# Tuning an antibody against a bacterial ACT domain protein

The target is an acetolactate synthase small subunit-like ACT domain-containing protein from unclassified Acidobacteriota.

Target sequence, possibly one domain of the protein: MHGIAIYFFNIPGAMMRVLNCFTRRGLIIQAVWCAPLGDRHRATVLVEAKAITVEQIVRELKSTVGVDSVQVLEKPQAEQLTQSHAEVTNGTNGSTVVKLSGPAEENRYLLEWLGAK

Starting antibody Fv: VH: QVQLQESGPGLVKPSQTLSLTCTVSAYSITSGYYWNWIRQHPGKGLEWIGYILADGVINYNPSLKSRVTISRDTSKNQFSLKLSSVTAADTAVYYCARLSTLTKNDSWGQGTTLTVSS VL: DIQMTQSPSSLSASVGDRVTITCRASQNIYKVLAWYQQKPGKVPKPLIYSASKLQSGVPSRFSGSGSGTDFTLTISSLQPEDVATYFCHQALKKPYTFGAGTKLELK

Modelled complex:
Amino acid sequence: MHGIAIYFFNIPGAMMRVLNCFTRRGLIIQAVWCAPLGDRHRATVLVEAKAITVEQIVRELKSTVGVDSVQVLEKPQAEQLTQSHAEVTNGTNGSTVVKLSGPAEENRYLLEWLGAK
Amino acid sequence: QVQLQESGPGLVKPSQTLSLTCTVSAYSITSGYYWNWIRQHPGKGLEWIGYILADGVINYNPSLKSRVTISRDTSKNQFSLKLSSVTAADTAVYYCARLSTLTKNDSWGQGTTLTVSS
Amino acid sequence: DIQMTQSPSSLSASVGDRVTITCRASQNIYKVLAWYQQKPGKVPKPLIYSASKLQSGVPSRFSGSGSGTDFTLTISSLQPEDVATYFCHQALKKPYTFGAGTKLELK
């Protein structure tokens, strides 16, 4: 199981080109997290693949139009991705509290993007 | 309002290492965007040196990569530039900036002049 | 690398004139382009983002247009305070690059 973080400009077709680097190899994308990060988007893709296949994907991603940088996550970070879930509870005064469990960085980027709106 | 301020020496001798620090206020450098160093030579245009992303990913201009190091101190909300083996050709005004080409959130420091002189 | 070619390199115009400055990218940069205004001894001031959108506090006489490779900055009626050097900047592909600038002067 590998996690791959991709920083890209969300120009026309960029997200589809990013995902196609995985799917054209017949890989099943296990999960995707994607949110704005300033004037970029950060996508984290979780896949099951051989290390050599991941290296090929990273090289292709780095040459993909719109992609700024690519990082393969360390194994502990990738394992955190497999345990993501949401818990919904009642807060005080009738509010709803949503607790996100899982990768802290991906959740932080999503929360910042929502707060910027 | 986000504010950026450069600090460092105004004068450095040839072959030494330039060290500059950018202090950012009113926005955490780990919350988003990318944090850049840019320089402007006397009578010339602007040259991008490199950046550090909010999550710590660093990229450099290939023309300077062998001599440049960008780092950060998140506890002080600062990011820094080191440029080794300086020569007179490195004399410039150095800016730190939160560049944001697709949003309104583009913001620059005031710049600091570095002179490389014997 | 993506080269950013500005023209003209310098230009003189009278108060009230319509001024047009162009920027050409050596390859498609979509709308990932910004314009900056720089006065002597000052830091570049952000003017336009995303090729055509005004930064906060920028007078409405400024406008930007274009996508792909050809971009234009327009001042609809030149004012004395618009005397500056103008730079375009692309951030699609590293290394990020700037145009050489267009120096605008009053006649």

The site combines strand residues, including Tyr7, Leu37, Arg40, Arg42 and Asp68, with loops carrying Phe9, Ile11, Pro12, Gly38, Asp39 and Val65. Helical Glu105 and Arg108 add further charges.

Antibody residues are marked HC (heavy chain) or LC (light chain), and unmarked residues belong to the target. Numbering is sequential along each chain. All structures here come from modelling, and their effects on binding are computed rather than measured.

## HC Tyr27Lys

HC Tyr27, in CDR-H1, makes no lasting contact with the target. Can a lysine here matter?

Prediction: The mutation is predicted to strengthen binding, and this variant becomes the parent. Lysine makes no lasting contact either, but the HC Leu102 backbone gains a hydrogen bond to Asp39, suggesting an indirect benefit.

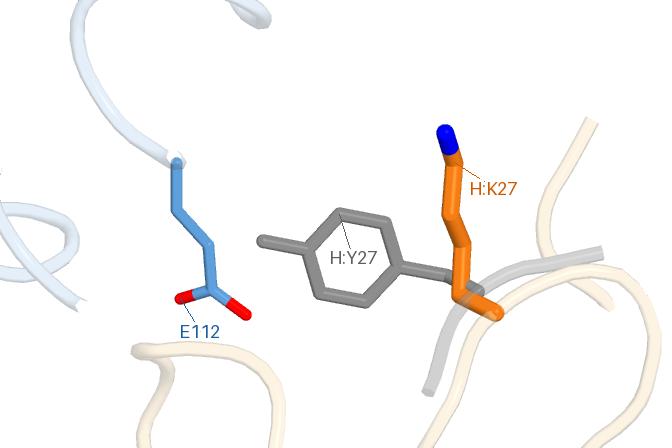
HC Tyr27Lys, with the old side chain in gray, the new one in orange and target Glu112 in blue. Throughout, dashed lines are the polar contacts of just the one model drawn; only those that persist from model to model count as bonds in the text.

## HC Tyr34Trp

HC Tyr34, also in CDR-H1, lies against Arg40 and hydrogen-bonds to it. What does the larger tryptophan do?

Prediction: It is expected to enhance affinity and is carried forward. Tryptophan gives up the hydrogen bond but touches Tyr7 and Leu37 as well as Arg40. Wider packing may be what helps, at least in this parent.

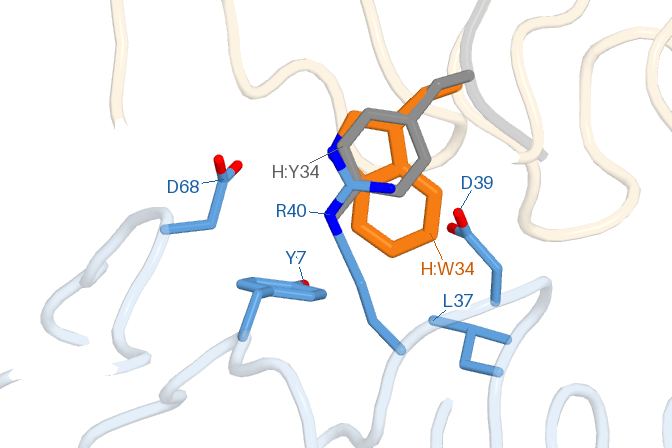
HC Tyr34Trp with target Tyr7, Leu37, Asp39, Arg40 and Asp68.

## LC Val32Ile

In CDR-L1, LC Val32 rests on Phe9. Does isoleucine's extra carbon make a difference?

Prediction: Predicted binding is about the same, so valine stays. Isoleucine still meets Phe9, which seems to accept either branched side chain. Among other shifts, HC Trp34 gains a hydrogen bond to Asp68 and LC Tyr30 loses touch with Val65.

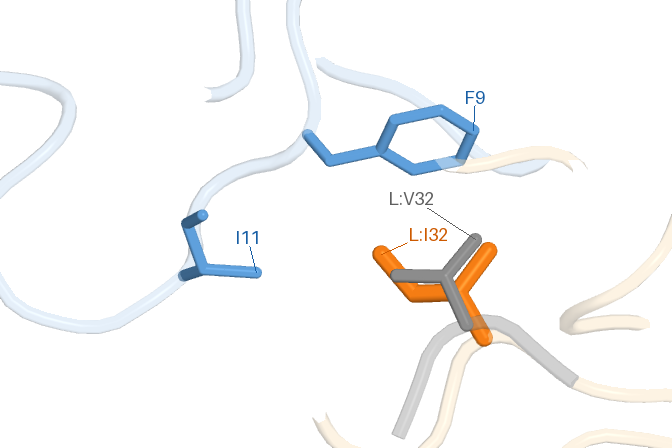
LC Val32Ile with target Phe9 and Ile11.

## HC Thr30Phe

HC Thr30, in CDR-H1, has no regular partner on the target. What happens when it becomes aromatic?

Prediction: The mutation is predicted to be harmless but offers no gain and is dropped. Phenylalanine finds no partner either, which probably explains the result.

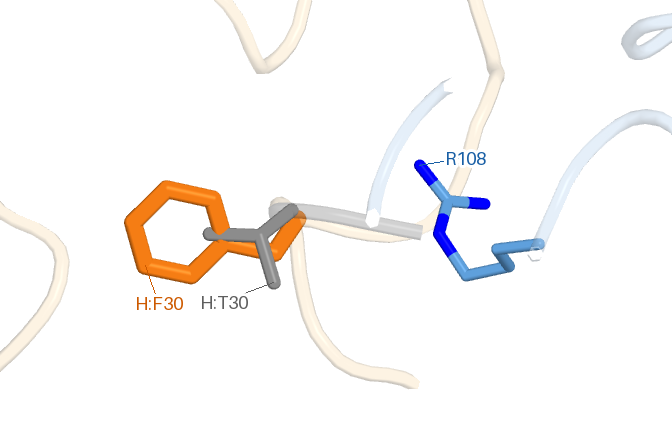
HC Thr30Phe with target Arg108.

## HC Ser31Asp

Neighboring HC Ser31 also lacks a persistent contact. How does a negative charge fare here?

Prediction: Expected affinity is essentially unchanged, and the parent stands. Like serine, aspartate forms no lasting interaction with the target.

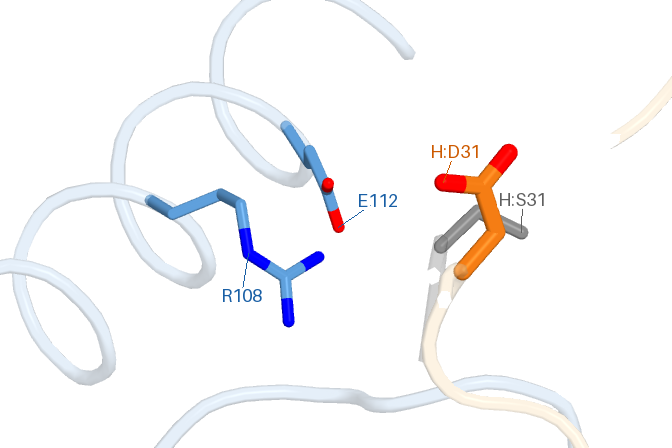
HC Ser31Asp with target Arg108 and Glu112.

## HC Ser31Gly

What if the unengaged HC Ser31 loses its side chain altogether?

Prediction: Predicted binding holds level, and serine is retained. Glycine only grazes Arg108 and Glu112, so the serine side chain seems to contribute little.

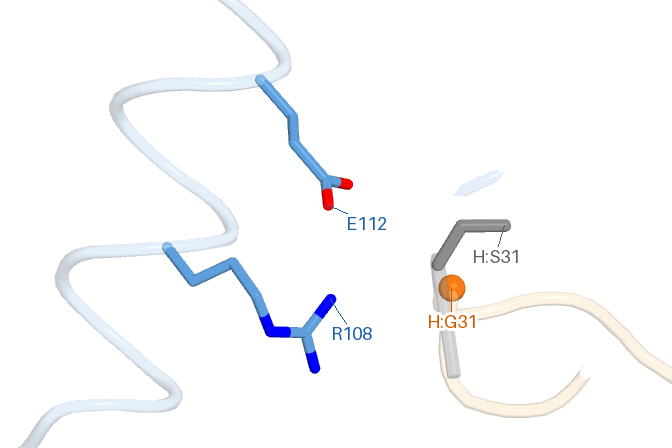
HC Ser31Gly with target Arg108 and Glu112.

## HC Tyr33Arg

HC Tyr33, in CDR-H1, sits against Gly38. What follows from trading its ring for a long, positive side chain?

Prediction: The swap is predicted to be neutral and is not kept. Arginine covers Gly38 too, suggesting that this contact does not require a ring.

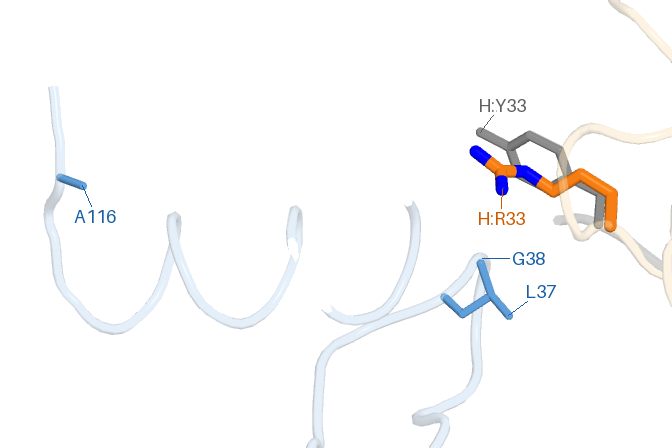
HC Tyr33Arg with target Leu37, Gly38 and Ala116.

## HC Leu53Asn

In CDR-H2, HC Leu53 presses against Tyr7. How does polar asparagine compare?

Prediction: Predicted binding is stronger, making this variant the new parent. Asparagine only brushes Tyr7, while HC Asp55 and HC Val57 gain packing against it. Replacing leucine may let those neighbors settle around the ring.

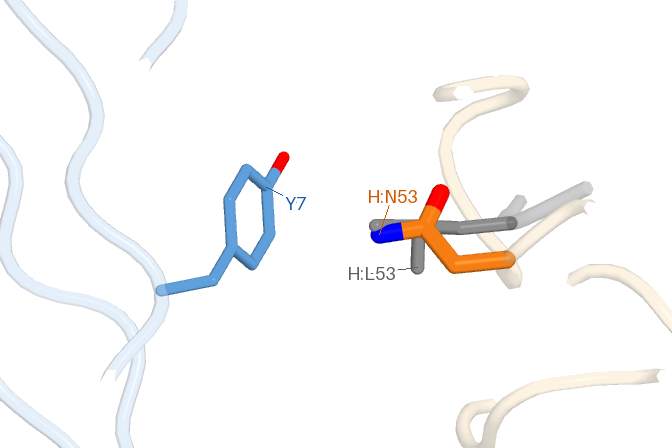
HC Leu53Asn with target Tyr7.

## HC Ser31Asp alongside HC Asn53

In this parent, HC Ser31 lightly touches Arg108. What does aspartate do now?

Prediction: Again, no real change in affinity is expected, and serine stays. Aspartate forms a salt bridge with Arg108, and HC Gly32 gains a backbone-to-backbone hydrogen bond with Gly38. However, the new charge lies near Glu112, whose repulsion may cancel those gains.

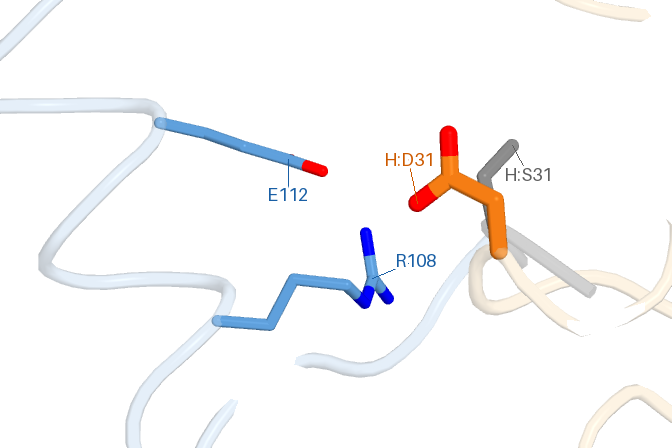
HC Ser31Asp with target Arg108 and Glu112.

## HC Trp34Tyr

HC Trp34 spans Tyr7, Leu37 and Arg40. What happens if the original tyrosine returns?

Prediction: The reversal is predicted to be harmless, though the parent keeps tryptophan. Tyrosine reaches only Arg40, while HC Asn59 gains a hydrogen bond to Ser69. That bond may compensate, and tryptophan's earlier advantage appears to depend on its surroundings.

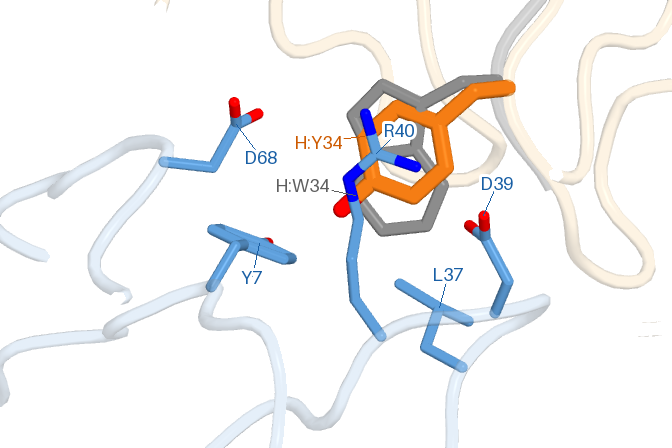
HC Trp34Tyr with target Tyr7, Leu37, Asp39, Arg40 and Asp68.

## HC Asp55Pro

HC Asp55, in CDR-H2, touches and hydrogen-bonds to Tyr7 and forms a salt bridge with Arg42, but lies near negative Glu105. How does uncharged, rigid proline fare?

Prediction: It is predicted to weaken binding, so aspartate remains. Proline contacts Tyr7, Leu37 and Tyr109, and hydrogen bonds appear from the HC Thr30 backbone to Arg108 and from HC Trp34 to Asp68. These apparently cannot replace aspartate's polar interactions, and proline may also strain the loop.

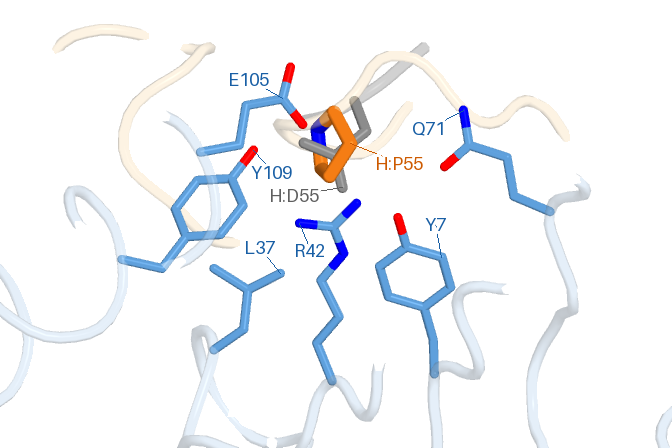
HC Asp55Pro with target Tyr7, Leu37, Arg42, Glu105 and Tyr109.

## HC Thr103Tyr

In CDR-H3, HC Thr103 leans on Asp39. What comes of tyrosine's longer reach?

Prediction: Predicted binding is much the same, and threonine is kept. Tyrosine retains Asp39, lies against Arg108 and hydrogen-bonds to Arg108 and Glu112. HC Leu102 also gains packing with Asp39, and HC Asp55 is no longer close to Glu105. These favorable-looking changes leave the flat result unexplained.

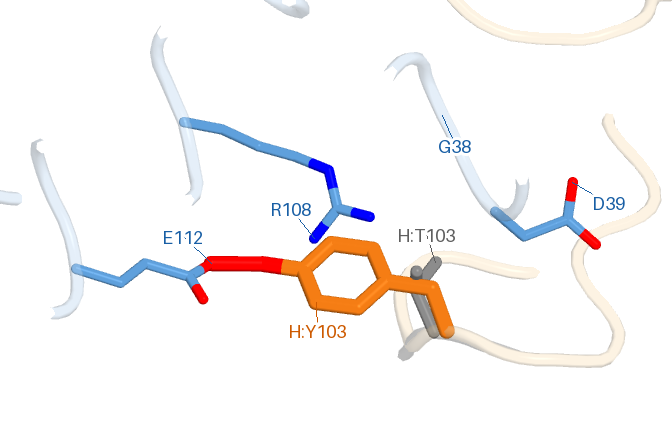
HC Thr103Tyr with target Gly38, Asp39, Arg108 and Glu112, the parent overlaid on the new pose.

## LC Lys94Arg

LC Lys94, in CDR-L3, hydrogen-bonds to the backbone of Asp68. Does it matter which residue supplies the positive charge?

Prediction: Arginine is expected to leave affinity about where it was, so lysine stays. Arginine keeps the bond and adds packing and a salt bridge with Asp68. The cost of stripping water from these groups may offset the extra contact.

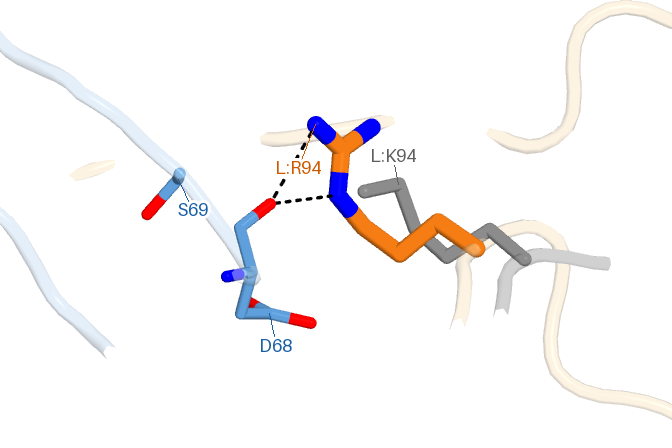
LC Lys94Arg with target Asp68 and Ser69.

## LC Val32Phe

LC Val32 still rests on Phe9. What if an aromatic ring takes its place?

Prediction: The mutation is expected to reduce affinity sharply and is discarded. The ring touches Phe9, Ile11 and Asp39, and new hydrogen bonds form elsewhere to Asp39 and Arg108. Yet packing is lost between HC Leu102 and Phe9, HC Val57 and Tyr7, and HC Ser100 and Asp39. A space that tolerates isoleucine probably cannot take phenylalanine without displacing the heavy chain.

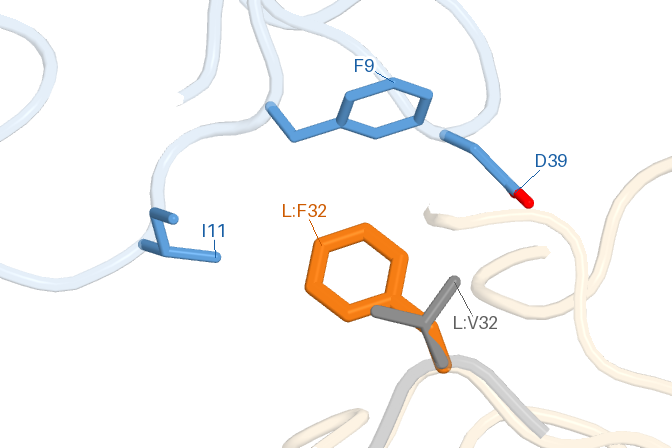
LC Val32Phe with target Phe9, Ile11 and Asp39, the parent overlaid on the new pose.

## LC Lys94His

LC Lys94 holds the Asp68 backbone through a hydrogen bond. What does the shorter, mostly uncharged histidine do?

Prediction: It is predicted to be neutral, leaving the parent in place. Histidine touches and hydrogen-bonds to Asp68, suggesting that a full positive charge is unnecessary here.

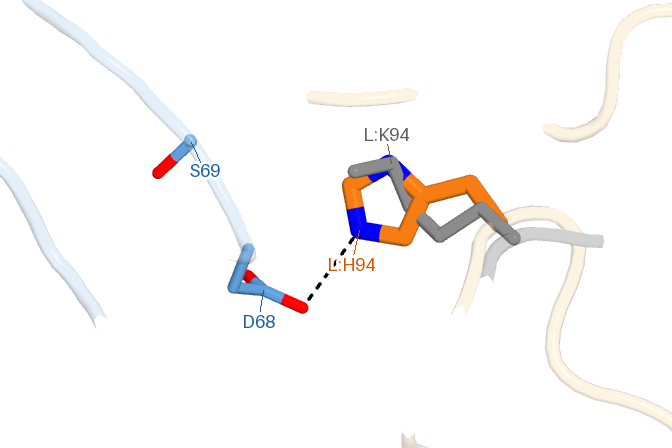
LC Lys94His with target Asp68 and Ser69.

## HC Tyr27Lys/Tyr34Trp/Leu53Asn

The best design carries these three mutations, and its predicted binding is far stronger than that of the starting antibody. Its interface is modelled with confidence.

Final sequence: VH: QVQLQESGPGLVKPSQTLSLTCTVSAKSITSGYWWNWIRQHPGKGLEWIGYINADGVINYNPSLKSRVTISRDTSKNQFSLKLSSVTAADTAVYYCARLSTLTKNDSWGQGTTLTVSS VL: DIQMTQSPSSLSASVGDRVTITCRASQNIYKVLAWYQQKPGKVPKPLIYSASKLQSGVPSRFSGSGSGTDFTLTISSLQPEDVATYFCHQALKKPYTFGAGTKLELK

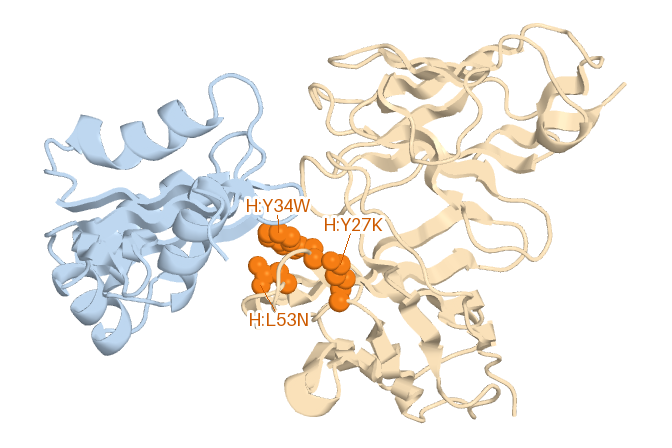
The whole complex, with the target pale blue, the antibody pale orange and the HC Tyr27Lys/Tyr34Trp/Leu53Asn side chains as orange spheres.

Around Tyr7, the predictions favor a mix of polar and nonpolar residues: HC Asp55 to bond with Tyr7 and Arg42, HC Val57 for packing, and asparagine over leucine at HC 53. An aromatic residue at HC 34 covers Arg40, with tryptophan ahead of tyrosine in only one of the two settings compared. Lysine is favored at HC 27, apparently indirectly.

Phe9 is best met by HC Leu102 and a compact, branched side chain at LC 32, while LC Tyr30 covers Ile11, Pro12 and Val65. The CDR-H3 backbone holds Asp39. Asp68 takes hydrogen bonds from HC Tyr51, LC Tyr96 and LC 94, where lysine, arginine and histidine serve about equally.

The predictions argue against proline at HC 55 and especially phenylalanine at LC 32. They give little reward for extra bonds to Arg108 or Glu112, and favor preserving the central interactions over reaching for new ones.